Side-chain requirements of a minibinder against a Chitinophagaceae RlpA

The binder covered a surface of short strands, loops and a small stretch of helix, where exposed hydrophobic side chains and backbone groups lay among several basic residues. This surface belonged to the probable endolytic peptidoglycan transglycosylase RlpA from Chitinophagaceae, possibly represented here by a single domain. All structures and binding effects described below were predicted, and none was measured.

Target sequence: MQGQSKDNASASQRTIYGLASYYANKFEGRLTANGEVFSQSKLTAACNVFPLGTKLKVTNLRNRKSVIVRTNDRLHPNTRRIIDLTYTAASKLGFIHAGLARVRIEVVTDK

Starting binder sequence: SEEEANRELDRLKEKILALRKAGVSSPAEKAALKELFRKYYKLAAKYGYLSYKGTEVMDKELA

A model of the two together, with the target as the first chain:
Amino acid sequence: MQGQSKDNASASQRTIYGLASYYANKFEGRLTANGEVFSQSKLTAACNVFPLGTKLKVTNLRNRKSVIVRTNDRLHPNTRRIIDLTYTAASKLGFIHAGLARVRIEVVTDK
Amino acid sequence: SEEEANRELDRLKEKILALRKAGVSSPAEKAALKELFRKYYKLAAKYGYLSYKGTEVMDKELA
């Protein structure tokens, strides 16, 4: 079988599943882990799995809505969630009222 | 207390942002900014605003 060595560059470990939530308003104006000023109006996220600056496509598995966010922060070590989103990102995913969503997260590599 | 921590976080943030706006280029300036970031993130982590990972600005940009 030829041609299978290239698939390591697109390995499935670039896709993960888990629970998403969004930031409380008290974080507005705080510095994130990469030194940026946090804002609920931006499309950014906290995630411990990927390097900071990684672009992610986040899909709400219940309603199939998706959003692209950039990681700029890390999760508290006691958190069971895989990702925390800005309010704007969570609103676009349609889970503000529910507070939590099961999501699929995929690395976006063509930008 | 958390109230005192929030005031200190605001103070450190203001100093950090001022130095970044002015620009830092000398080793002494970078060291000063790195120390402000270290203080900020240590305090933020204590009160649940930061995880135990993710101080990459200190390790990459200001190394």

The 63-residue binder laid its first two helices along target residues G29 to V37. The loop leading to its third helix reached target K26 and F27 on one side and H76 and P77 on the other. Each mutant was compared with the parent sequence, meaning the best design up to that point.

The mutation G48→A added a methyl group to a binder loop residue that only grazed target F27. It was predicted to be strongly deleterious, and no reliable pose emerged. Glycine can adopt backbone angles that are unfavorable for other residues, and the loop may have depended on this.

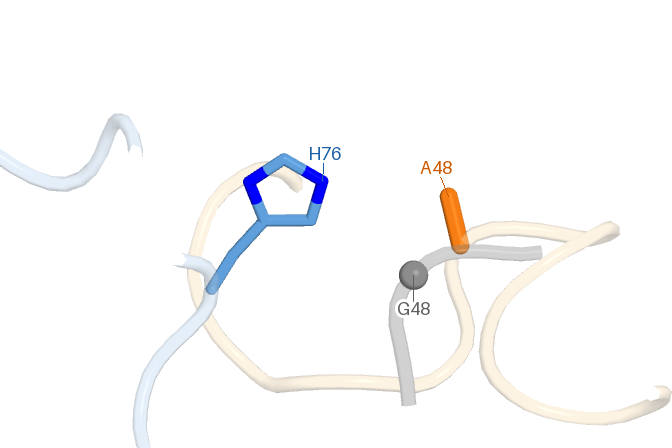
G48→A near target H76, with the old side chain in gray, the new one in orange and the target in blue, as in all close-ups. In every panel, a dashed line is a polar contact in that particular model; the discussion ignores those that don't recur across predictions.

In the binder's third helix, G54→V replaced a glycine lying lightly against target A33 and R74. This mutant ranked far worse and could not be placed with confidence. A branched side chain probably needed more room than the site offered, and valine is also a modest helix former.

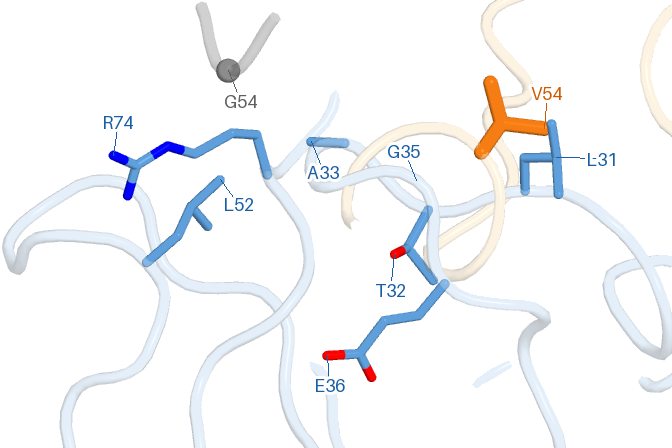
G54→V laid onto the parent pose, with target residues including A33 and R74.

Binder I16, in the first helix, packed against target L31. With I16→L, predicted binding was weaker. The leucine scarcely reached L31, and binder L50 lost its contact with target A33, although binder E61 gained a salt bridge to target R74. Since the two side chains are isomers, shape appeared to matter more than hydrophobicity alone.

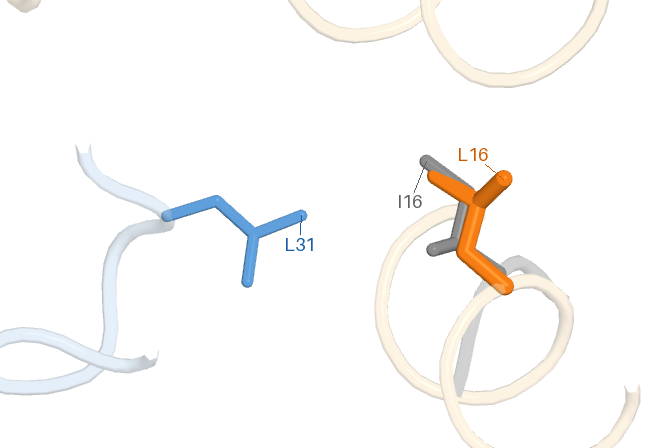
I16→L beside target L31.

From the second helix, binder Y40 both packed on target L31 and hydrogen-bonded to its backbone. Y40→L ranked far worse, leaving no dependable model of the complex. Leucine kept a hydrophobic surface but had neither the reach of tyrosine nor a group able to make that bond.

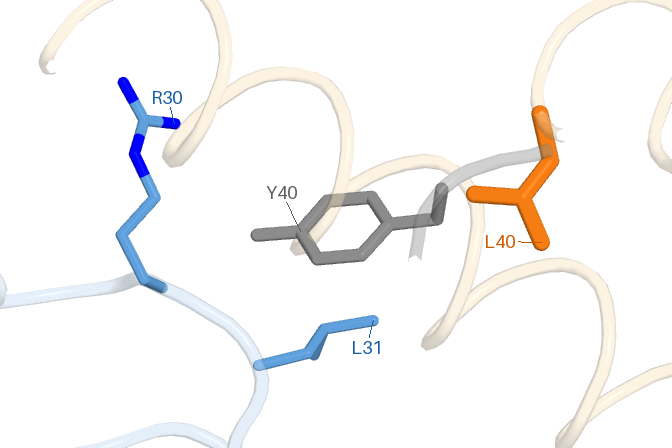
Y40→L laid onto the parent pose, with target R30 and L31.

R20→W exchanged a first-helix arginine that hydrogen-bonded to the backbone of target G35. Predicted binding was much weaker, and the binder's position became uncertain. A rigid indole presumably could not reach the backbone as the long, flexible arginine had.

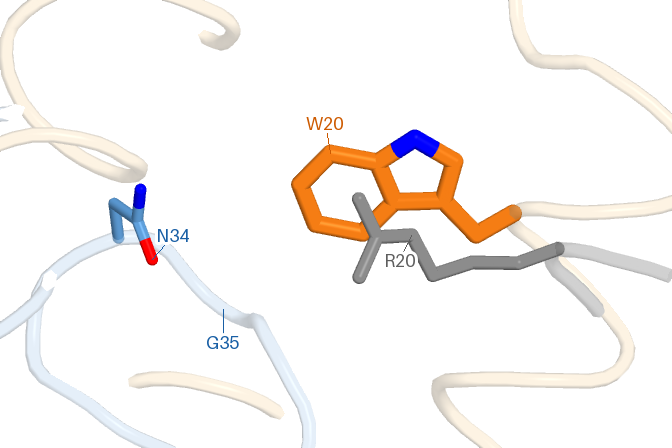
R20→W near target N34 and G35.

In the binder loop, L50→K put a positive charge in place of a leucine that rested on target A33. The mutation was predicted to be beneficial. The lysine packed against target Y23, F27 and D84 and formed a salt bridge with D84. Its hydrocarbon stem and charged tip seemed to suit this mixed aromatic and acidic site well enough to offset the like charge of nearby target R81. This mutant became the parent sequence.

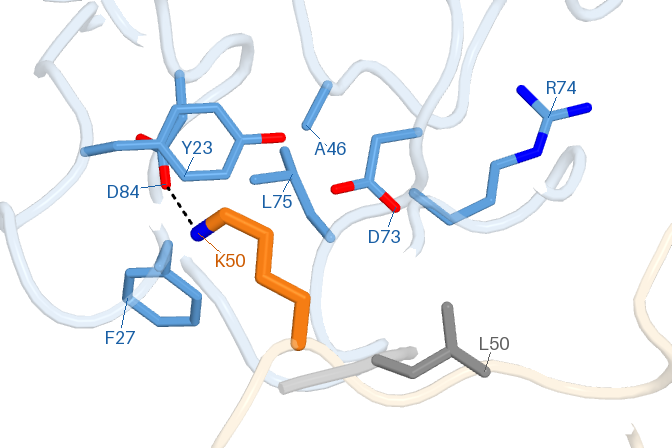
L50→K among target residues including Y23, F27 and D84.

E61→R reversed the charge of a third-helix residue that had no persistent contact with the target. The mutant ranked far worse. The binder shifted, with the arginine brushing target Y22 and binder F37 meeting target G35. Binder L9 and D10 lost their contacts with target R30, and binder Y49 left target K26. Added positive charge may have been unfavorable near so basic a surface.

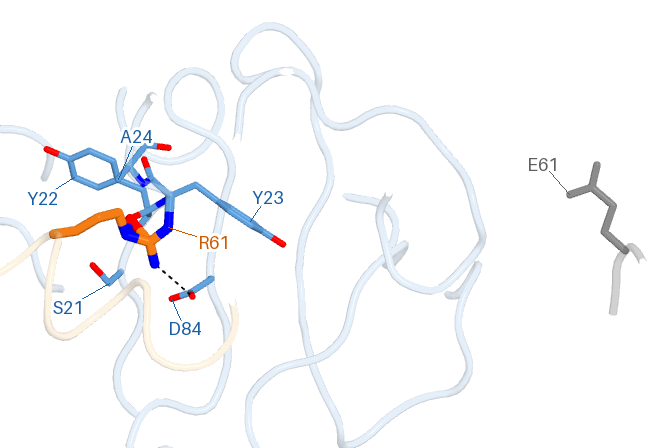
E61→R with the parent binder laid onto the new pose, near target Y22 and its neighbors.

Y40→F removed just the hydroxyl from the binder tyrosine that packed on target L31 and bonded to its backbone. This was predicted to be strongly deleterious, and no credible pose was found. As the ring was retained, the result pointed to the hydrogen bond as a requirement, consistent with the leucine mutant.

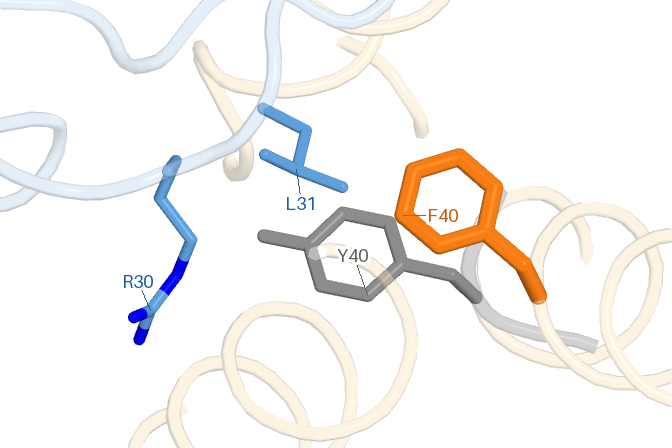
Y40→F laid onto the parent pose, with target R30 and L31.

Binder K13, in the first helix, lay across target L31 and hydrogen-bonded to the backbone of target G29. K13→S gave much weaker predicted binding and no settled placement. Serine can form hydrogen bonds, but it was probably too short to reproduce either contact.

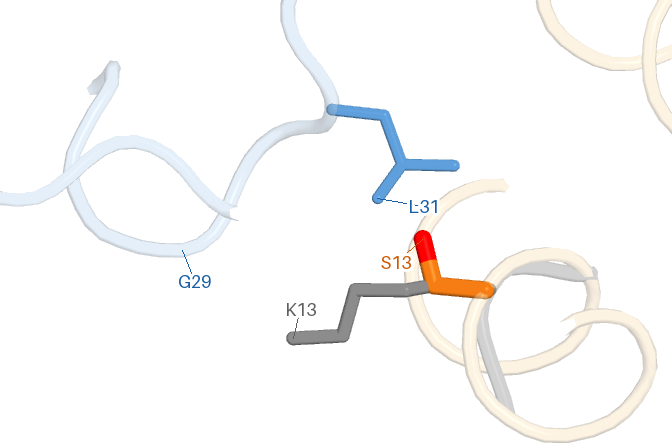
K13→S laid onto the parent pose, with target G29 and L31.

One turn further along, L17→F enlarged a binder residue that packed on target V37. It ranked worse than the parent sequence. The ring touched both V37 and target L31, but binder I16 lost its own contact with L31, suggesting that the phenylalanine crowded out a well-fitted neighbor.

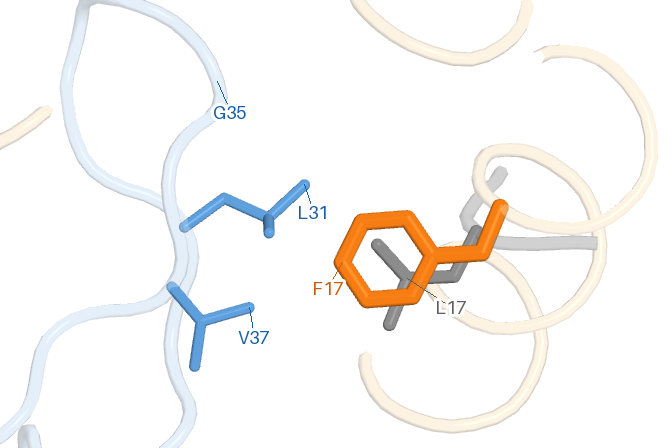
L17→F with target L31, G35 and V37.

The mutation E56→I altered a third-helix glutamate that packed on target L52 and formed a salt bridge with target R74. It was predicted to be highly deleterious, and the complex could no longer be modelled reliably. Loss of the negative charge may have contributed, as may a β-branched residue within the helix.

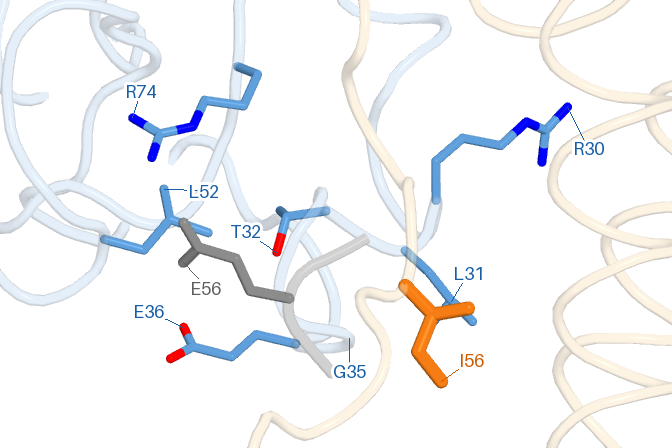
E56→I laid onto the parent pose, with target residues including L52 and R74.

Y40→V placed a small branched residue where the binder's tyrosine had covered target L31 and bonded to its backbone. The mutant ranked far worse and had no well-defined pose. All three replacements at this position lacked the hydroxyl, which was the simplest explanation for their shared outcome.

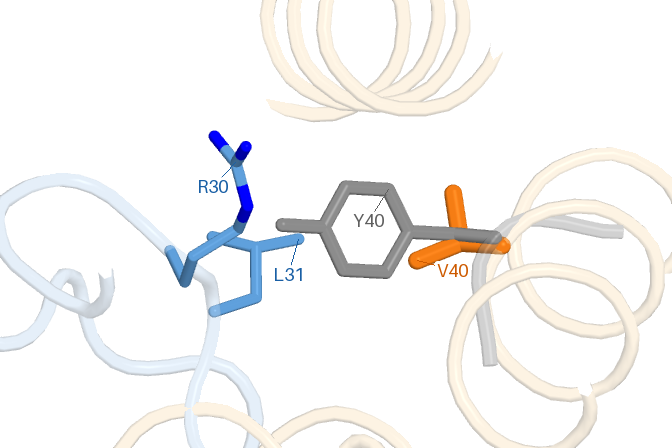
Y40→V laid onto the parent pose, with target R30 and L31.

K13→W substituted a large aromatic group for the binder lysine that contacted target L31 and the G29 backbone. Predicted binding was far weaker, with no trustworthy arrangement of the two chains. Together with the serine mutant, this suggested that the site called for a long, slender side chain ending in a hydrogen-bond donor.

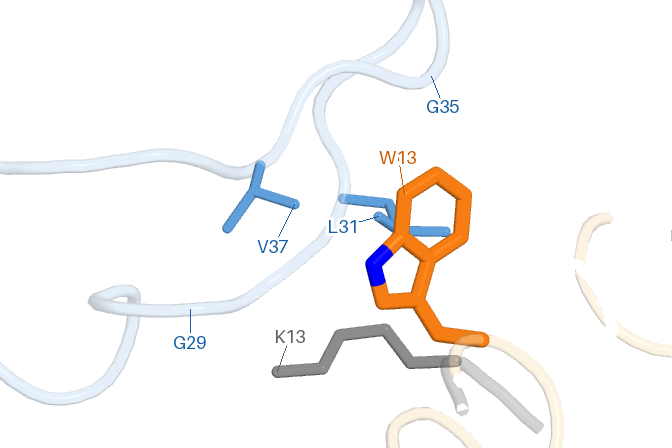
K13→W laid onto the parent pose, with target G29, L31, G35 and V37.

In the second helix, K42→E reversed the charge of a binder residue that made no lasting contact with the target. This mutant ranked far better. The glutamate also stayed clear of the target, but binder E2 gained a salt bridge to target K26, binder Y41 packed on target A33, and the backbone of binder S51 bonded to target D73. Binder E56 meanwhile lost its contacts with target L52 and R74. No direct contact explained the gain, which may have reflected a more negative binder or altered interactions within its fold. The mutant, carrying both L50→K and K42→E, became the parent sequence.

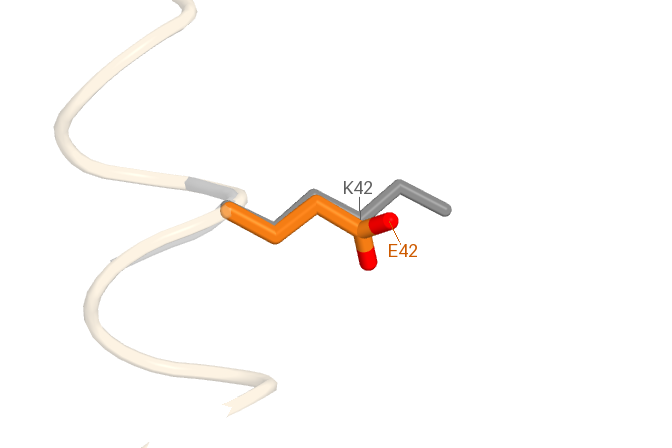
K42→E, with no target residue close enough to be drawn.

Loop residue S51 of the binder now sat against target T32 and A33, and its backbone hydrogen-bonded to target D73 and R74. S51→L was predicted to be strongly deleterious. The leucine only skimmed target L75 and P77, and three contacts were lost, those of binder E2, Y41 and K50 with target K26, A33 and L75, respectively. Binder K50 gained a salt bridge to target D73, and binder E56 returned to target L52 and R74, but these did not compensate. The larger side chain probably kept the loop from seating closely.

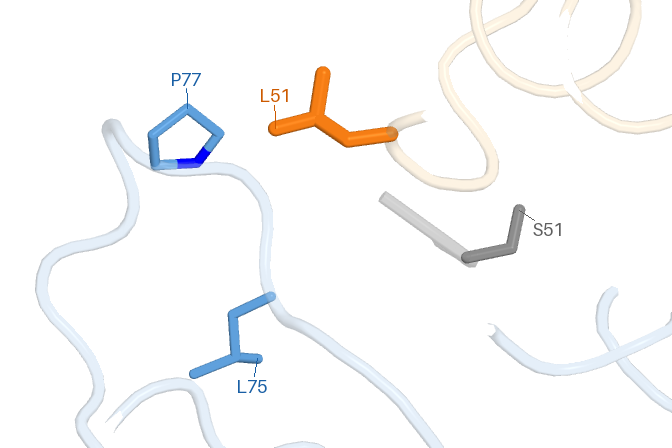
S51→L with the parent binder laid onto the new pose, near target L75 and P77.

Y49→R changed a binder loop residue that packed against target K26, F27 and R30. Predicted binding was much weaker. The pose moved, leaving the arginine in marginal contact with target H76, and binder D10, F37 and S51 lost their contacts with target R30, L31 and D73, respectively. An aromatic ring can lie favorably among such basic side chains, whereas arginine was likely repelled.

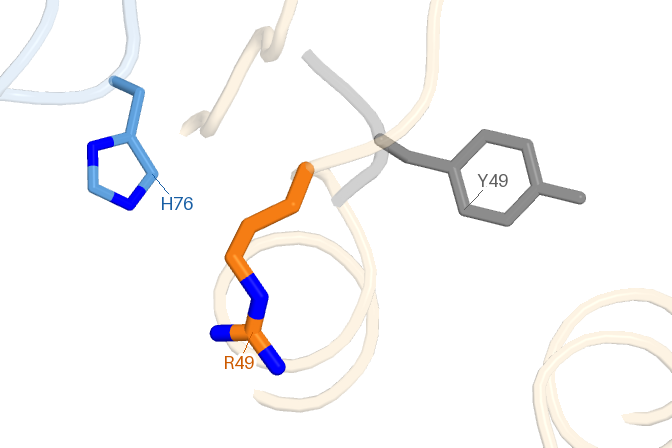
Y49→R with the parent binder laid onto the new pose, near target H76.

G48→A was then made in the current parent sequence, where the binder's glycine still just touched target F27. The mutant ranked far worse. The alanine grazed target F27 and R30 in a displaced pose, binder Y49 lost its packing on both, and the salt bridge from binder D10 to R30 broke. The agreement between two backgrounds supported a role for glycine in shaping the loop.

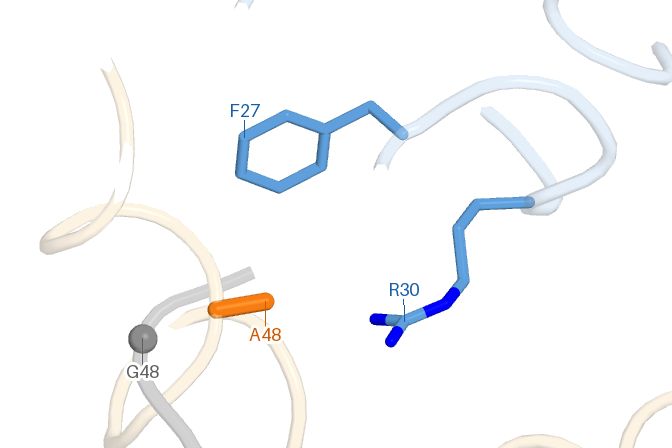
G48→A beside target F27 and R30.

Binder Y52 spread across the target loop formed by R74, L75, H76 and P77. The mutation Y52→L was predicted to be markedly deleterious. The leucine made no sustained contact, the binder shifted, and its E2, K50 and S51 lost their links to target K26, L75 and D73, respectively. A broad, flat ring was apparently better able to cover this stretch.

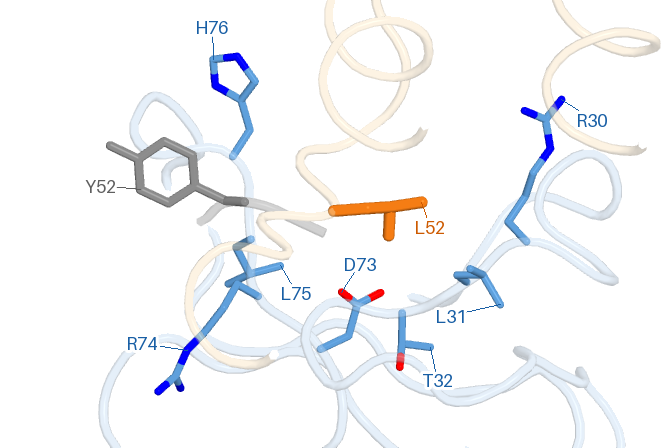
Y52→L with target residues including R74, L75 and H76.

The best design overall combined K42→E and L50→K. It ranked far better than the starting binder, and its interface was predicted with confidence.

Final binder sequence: SEEEANRELDRLKEKILALRKAGVSSPAEKAALKELFRKYYELAAKYGYKSYKGTEVMDKELA

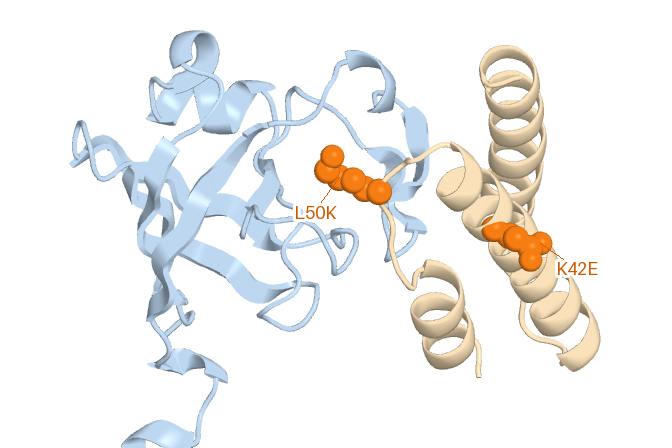
The final complex, with the target in pale blue, the binder in pale orange and the side chains that differ from the start as orange spheres.

Taken together, the predictions favored a binder that surrounded target L31 with fitted side chains while hydrogen-bonding to the exposed backbone nearby. Binder K13, R20 and Y40 supplied long side chains with polar tips for the backbones of target G29, G35 and L31, while binder I16 and L17 provided aliphatic packing on target L31 and V37. Binder N6, L9 and D10 against target R30, and binder Y41 against target T32, A33 and G35, also contributed contacts but were never varied.

In the binder loop, the predictions favored glycine at 48, tyrosine at 49 and 52, a small residue at 51, and a lysine at 50 that could reach target D84. Elsewhere on the binder, glutamate was preferred at 42, 56 and 61. The changes to avoid were added bulk at 17, 48, 51 or 54, removal of the backbone-binding groups, and positive charge at 42, 49 or 61, where no acidic partner on the target was seen to receive it.